# Nanobody substitutions against quinol monooxygenase

Target, quinol monooxygenase: MSDSVVAVVTFRPLPGRGPEVVELLAPIIAGVHEEPGCLLYALNEASDGSFWFVEKWATAADAERHSRSSPALPVLAERLSPLLEGVPVIVQGVAHPLGDPVKGAL

Starting nanobody (both chains numbered sequentially): QVQLVEYGGGSVQAGGYLRLSCVASGSTSSIRYNGWYRQAPGKERELVASINGDGTTNYADSVKGRFTISRDNAKNTVYLQMNSLKPEDTAVYYCAALTRQNPLILYWGQGTQVTVSS

The predicted pose of the binder on its target:
Amino acid sequence: MSDSVVAVVTFRPLPGRGPEVVELLAPIIAGVHEEPGCLLYALNEASDGSFWFVEKWATAADAERHSRSSPALPVLAERLSPLLEGVPVIVQGVAHPLGDPVKGAL
Amino acid sequence: QVQLVEYGGGSVQAGGYLRLSCVASGSTSSIRYNGWYRQAPGKERELVASINGDGTTNYADSVKGRFTISRDNAKNTVYLQMNSLKPEDTAVYYCAALTRQNPLILYWGQGTQVTVSS
């Protein structure tokens, strides 16, 4: 059983504000990559203009520390939220690695 | 699902002190960050002081040594002790919180006015 934690966060910028969101997130993402246990923190943009993060944390404790104490989260909440339609949707879970151990796992 | 109400604002002369309180209700056990922010007329809102889920505090340079944030979890209350107040501290002060369930959403209080006269 994997100890790692995977999360997906989806959100949608206000019309025309996508480039501003990317610019805001660049230094924040770089900082999150330095947090203990961050294995993946990756921003993606869908063709309809929505965005989603894929996150992977080495352990549940690392994910909890990020959630509890990361300096990135209040900055994101303060600066990103005004650029968005609605609120981000967050799904966190455990992996079920199936098939090939590289291709079937995040 | 978290509501925040600020108390303790008012008028004071420069050099004086005030203590602000932020009382939380609702799903308060999920709070992972509390912050005090302020907004003066014509200025952008700025972070003044914060306290993370692990108790780590942070302060804006303009208030270091004069302001202290603290949290009483039994009362679901966060305080901002403001000493040696200056006219430039005049602003509406807002408390804010992040929750575990929605770590990208700040919940805001309505704000309380602090006026420091010379």

All structures and effects here are computed, with outcomes drawn from comparing predicted interfaces rather than from measurement.

## 1. Y33W, R100L, L104I and I105M

In the nanobody's CDR1, Y33 rests against target P74. In CDR3, R100 grazes target S67, I105 contacts target V87, and L104 sits against target L76 and P88 while its backbone hydrogen-bonds to target S81.

For this variant, the predicted binding affinity declines. No reliable pose emerges, and none of the four substitutions can be singled out as the cause. The starting sequence remains the current lead.

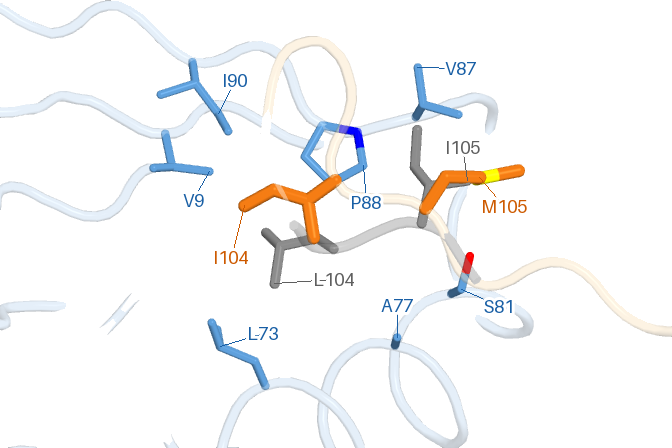
L104I and I105M near target S81, V87 and P88, with old side chains in gray, new ones in orange and target residues in blue. Here and below, any dashes link polar atoms that lie close in one sampled model; the text goes by what most predictions agree on, which may be fewer bonds.

## 2. P103L

The CDR3 proline lies against I90, on a strand of the target.

With P103L, the binder is expected to bind more tightly. Leucine contacts the target's helical residues S67 and L73 instead, and binder N102 gains a hydrogen bond to the backbone of target P88. A longer hydrophobic side chain probably reaches surface that proline cannot, and removing the ring may also let the loop settle differently. This becomes the current lead.

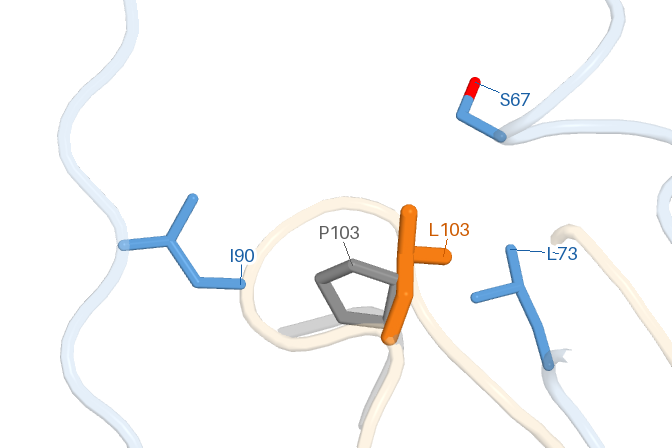
P103L with target S67, L73 and I90.

## 3. N52R, L98V, I105L and L106A

N52 in CDR2 touches target S69 and hydrogen-bonds to its backbone. In CDR3, L98 covers target L73 and P74, I105 meets target V87, and L106 lies on target A77 and E78.

Against the target, this variant is predicted to perform far worse than the current lead, and it has no dependable pose. Replacing a compact polar contact while trimming or reshaping three hydrophobic ones may remove too much at once, but the individual effects cannot be separated. None is kept.

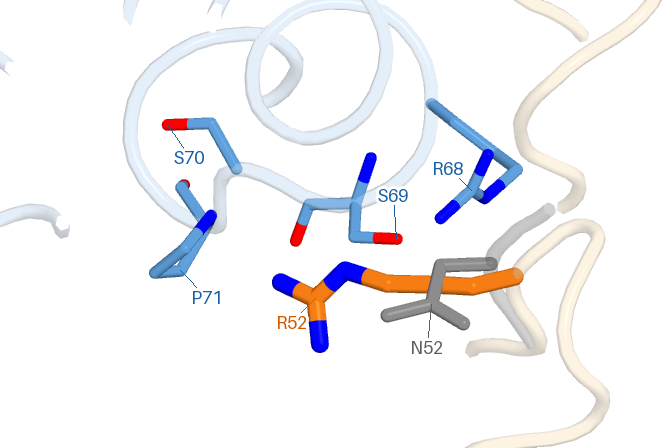
N52R laid onto the earlier design's pose, near target R68, S69, S70 and P71.

## 4. G53Y

G53 in CDR2 makes a backbone-to-backbone hydrogen bond with target R68.

G53Y appears to have little effect on predicted binding. Tyrosine keeps that bond and adds packing against the same arginine. Binder D54 gains a salt bridge to target R68, while binder R32 loses one to target E64, so gains and losses may cancel. The current lead keeps its glycine.

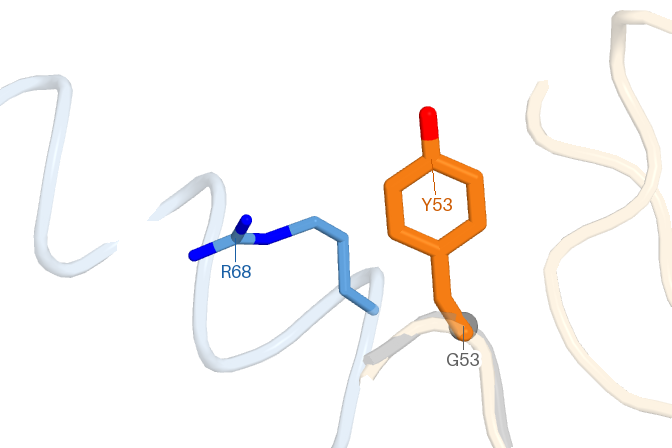
G53Y beside target R68.

## 5. L104R

Binder L104 packs against target L76 and P88, with a backbone hydrogen bond to target S81.

With L104R in place, predicted binding falls sharply, and the complex cannot be modelled with confidence. A long, charged side chain is probably a poor match for this nonpolar patch, where burying it would cost favorable interactions with water. Leucine stays.

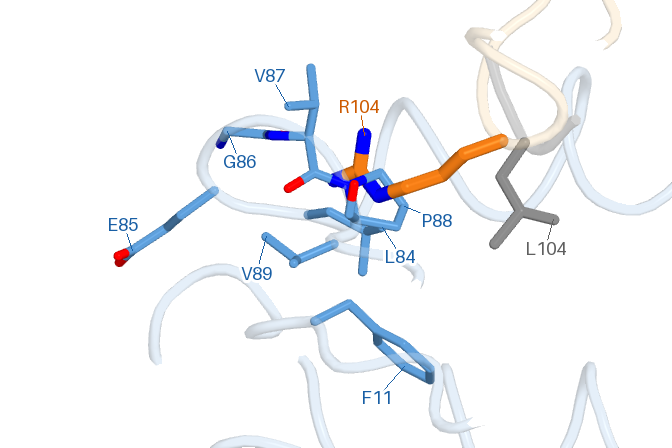
L104R laid onto the earlier design's pose, near target F11, L84, E85, V87 and P88.

## 6. L104V

The same leucine, which spans target L76 and P88, now gives way to a smaller hydrophobic residue.

The binder with L104V is predicted to bind much less avidly than the current lead, again without a trustworthy pose. Hydrophobicity alone is evidently not enough. Valine is shorter and branches next to the backbone, so the site probably depends on leucine's reach and shape too. The substitution is dropped.

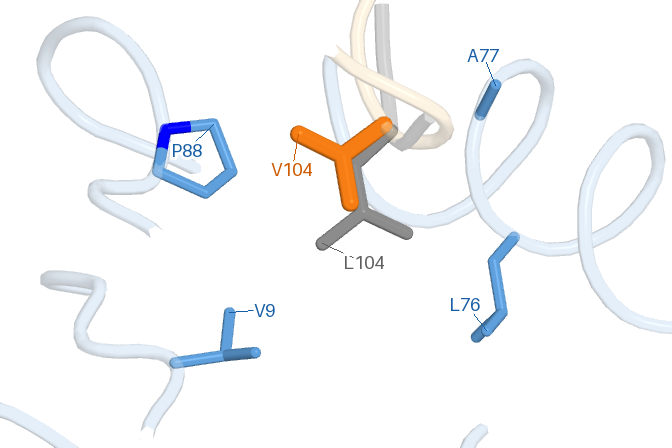
L104V laid onto the earlier design's pose, near target V9, L76, A77 and P88.

## 7. R32W, Y33V, N102Y and L104F

In CDR1, R32 forms a salt bridge with target E64 and leans on target S67 and R68, while Y33 touches target P74. In CDR3, N102 hydrogen-bonds to the backbone of target P88, and L104 contacts target L76, S81 and P88.

For this variant, the computed affinity declines steeply, and no convincing pose is found. The result fits a narrow tolerance at binder position 104, but the other three substitutions could also be responsible. The current lead is unchanged.

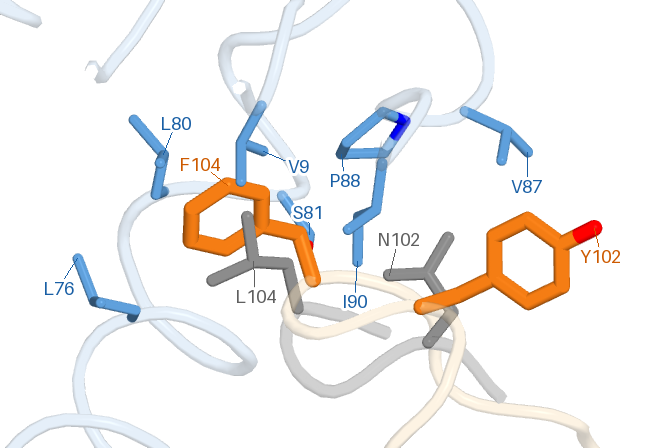
L104F and N102Y with target residues including L76, S81, P88 and I90.

## 8. I105A

Binder I105 rests on V87, in a loop of the target.

With I105A, the binder is expected to bind far less tightly, and its placement becomes uncertain. Alanine is probably too short to cover the valine, and it may also give CDR3 less internal support. Isoleucine is retained.

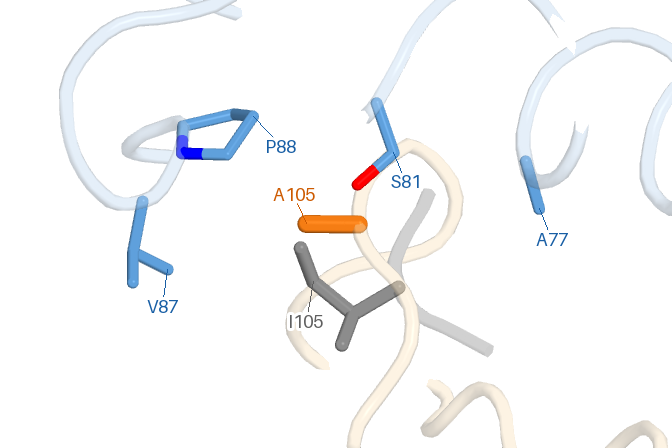
I105A near target A77, S81, V87 and P88.

## 9. N102D

Binder N102 hydrogen-bonds to the backbone of target P88.

The N102D variant is predicted to perform worse against the target than the current lead. Aspartate makes no steady contact, plausibly because it lacks the amide NH2 that can donate to a backbone carbonyl.

Other contacts shift too. Binder R32 trades its salt bridge to target E64 for a hydrogen bond to the target S67 backbone, and binder L98 picks up target A77. Binder G53 loses its backbone bond to target R68, binder L103 leaves target S67, and binder R100 approaches the like-charged target R68. Asparagine stays.

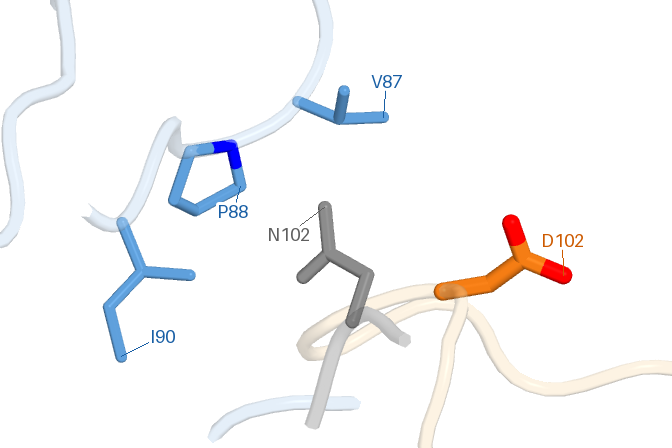
N102D with target V87, P88 and I90.

## 10. T56V

T56 in CDR2 has no lasting contact with the target.

T56V appears to improve predicted binding. Valine makes no steady contact either, although nearby binder D54 gains a salt bridge to target R68. A subtle repositioning of CDR2 is possible, but that bridge also formed with G53Y without a net gain, so the contacts do not fully explain the result. This variant becomes the current lead.

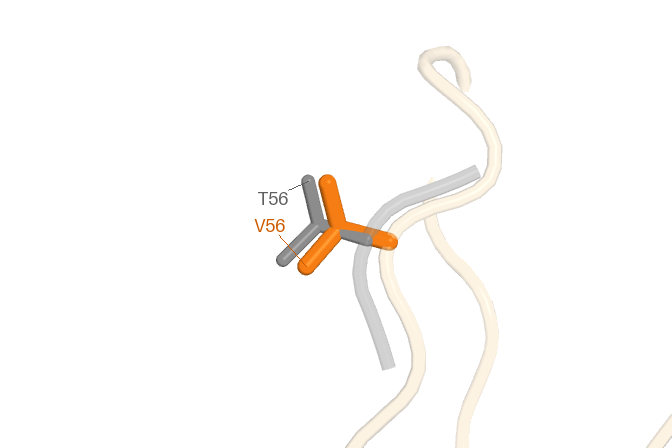
T56V, with no target residue close enough to be drawn.

## 11. R32L

Binder R32 pairs with target E64 through a salt bridge and packs against target S67 and R68.

With R32L in place, predicted binding rises. Leucine keeps the contact with target S67 and gives up the bridge. Removing a positive charge beside target R68 may be worth more than that ion pair.

The surrounding changes are mixed. Binder R45 gains a salt bridge to target E78, and the binder G53 backbone gains another hydrogen bond to target R68. Binder D54 loses its packing on target R68 and its hydrogen bond to target S69, while binder R100 moves near target R68. R32L is carried forward.

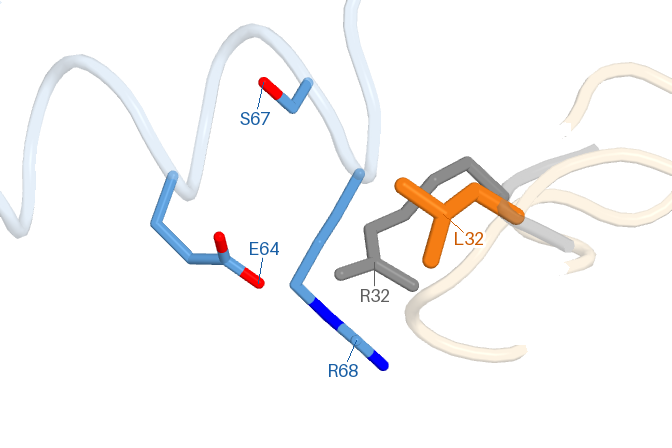
R32L with target E64, S67 and R68.

## 12. L103I

Binder L103 sits against target S67 and L73.

The binder with L103I should, by prediction, bind much less avidly than the current lead. Isoleucine only brushes target L73, A77 and I90. Binder N102 loses its hydrogen bond to target P88, and both it and binder L104 lose contact with target I90.

New contacts from binder D54 to target S69 and from binder I105 to target P88 do not compensate. In this sequence background, moving the branch closer to the backbone seems to unseat CDR3. The current lead keeps leucine.

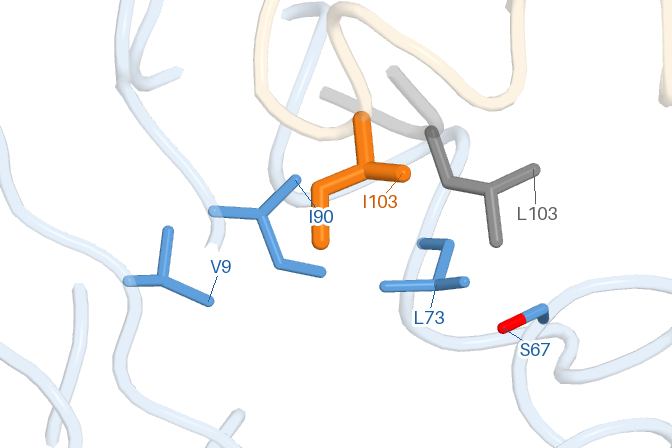
L103I with target V9, S67, L73 and I90.

## 13. L98F

L98 in CDR3 lies across the target's helical residues L73 and P74.

For the L98F variant, the predicted affinity declines sharply, leaving no reliable pose. A large, rigid ring may not fit between the nanobody and this helix. The substitution is not kept.

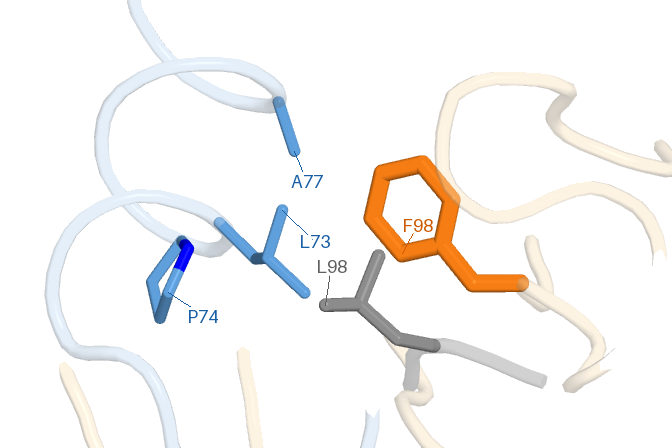
L98F near target L73, P74 and A77.

## 14. L98I

Here the binder's leucine on target L73 and P74 is replaced by its isomer.

With L98I, the binder is expected to bind about as tightly as before. Isoleucine keeps target P74 and exchanges target L73 for A77. Together with the phenylalanine result, this suggests that the site accepts a change in branching more readily than added bulk. The current lead stands.

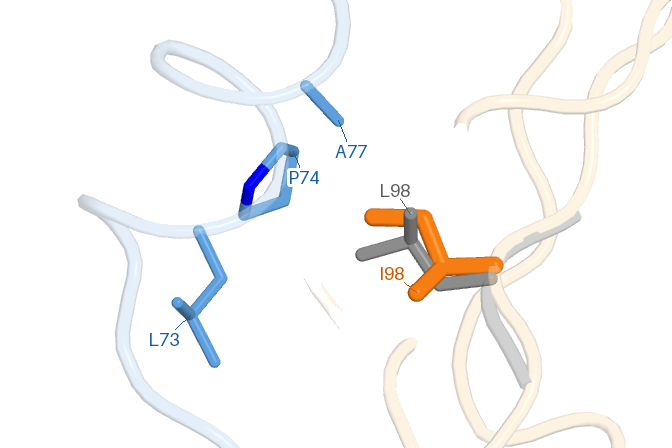
L98I with target L73, P74 and A77.

## 15. G53P

The backbone of binder G53 now makes two hydrogen bonds with target R68, one of them to the arginine's backbone.

Against the target, the G53P variant is predicted to perform worse than the current lead. Proline touches target R68 but makes neither bond. Binder L32 also loses its packing on target S67, and binder N52 its packing on target S69.

Proline has no backbone NH and restricts the loop's geometry. Since tyrosine kept the backbone bond and was tolerated, the problem probably lies in the backbone rather than in side-chain size. Glycine stays.

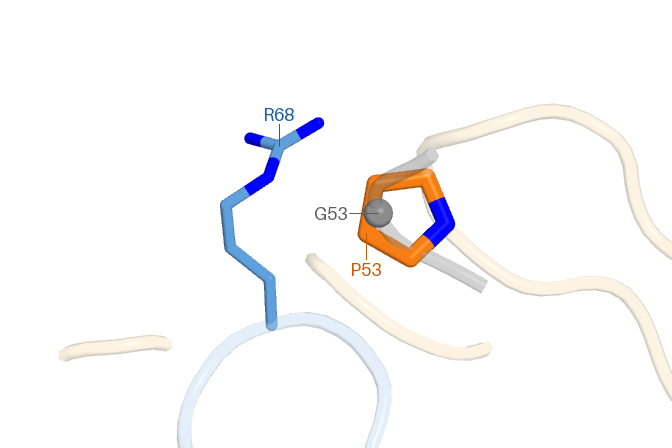
G53P beside target R68.

## 16. S29F, L98I, R100A and L103I

S29 in CDR1 has no steady target contact. In CDR3, L98 touches target L73 and P74, and L103 touches target S67 and L73. Binder R100 by now forms a salt bridge with target E64 while sitting near the like-charged target R68.

This combination appears to improve predicted binding and becomes the current lead. Binder F29 and A100 make no steady contacts, binder I98 rests on target P74, and the binder G53 backbone loses one of its bonds to target R68. Binder I103 holds both target S67 and L73, which it failed to do when introduced alone.

Removing another arginine near target R68 may help, echoing R32L, but no variant isolates R100A or S29F. The different behavior of L103I suggests that its fit depends on the accompanying substitutions.

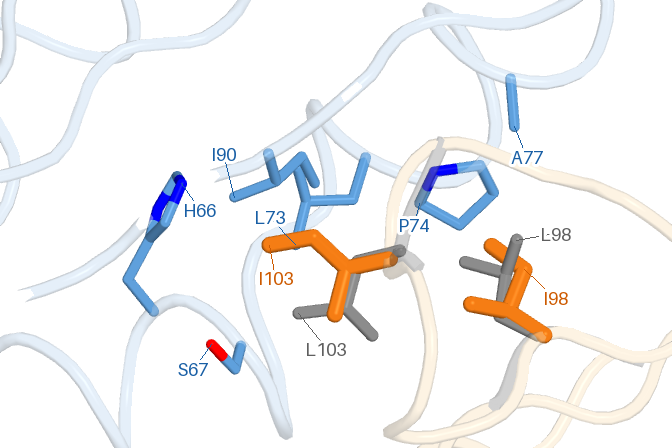
L103I and L98I with target residues including S67, L73, P74 and A77.

## The best design and what the target wants

Variant 16 is the best overall, with a confidently modelled interface and far better predicted binding than the start. It carries S29F, R32L, T56V, L98I, R100A and P103I.

Final sequence: QVQLVEYGGGSVQAGGYLRLSCVASGSTFSILYNGWYRQAPGKERELVASINGDGVTNYADSVKGRFTISRDNAKNTVYLQMNSLKPEDTAVYYCAAITAQNILILYWGQGTQVTVSS

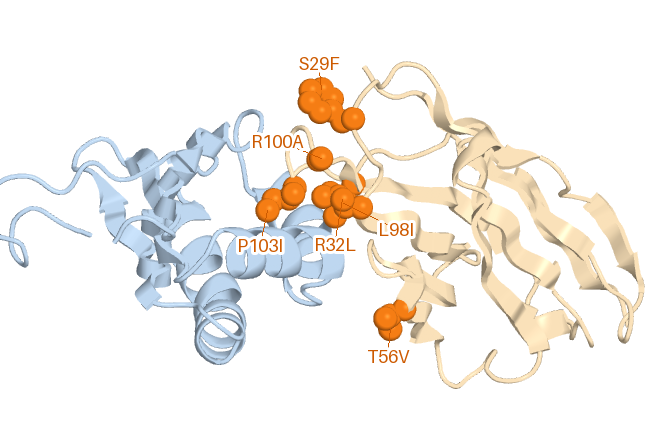
The final complex, with the target in pale blue, the binder in pale orange and side chains that differ from the start as orange spheres.

The predictions favor a closely fitted, aliphatic CDR3. The clearest preferences are leucine at binder position 104, against target L76, P88 and I90, and isoleucine at 105, against target V87. Position 98 accepts leucine or isoleucine on target P74. Position 103 covers target S67 and L73 with leucine, or with isoleucine in the final background. Binder Y33 on target P74 and binder L106 on target A77 and E78 also contribute contacts, though neither is tested alone.

Among the polar contacts, the predictions favor asparagine at binder position 102 for the target P88 backbone, and a residue at 53 that can bond backbone to backbone with target R68. Binder N52 rests on target S69, and binder D54 supplies a complementary charge for target R68. Near that arginine, leucine is preferred to arginine at binder position 32, even at the cost of a salt bridge.

The binder substitutions to avoid, by these predictions, are arginine or valine at 104, alanine at 105, phenylalanine at 98, aspartate at 102 and proline at 53. Even a leucine-to-isoleucine swap in CDR3 needs checking in the full sequence where it will be used.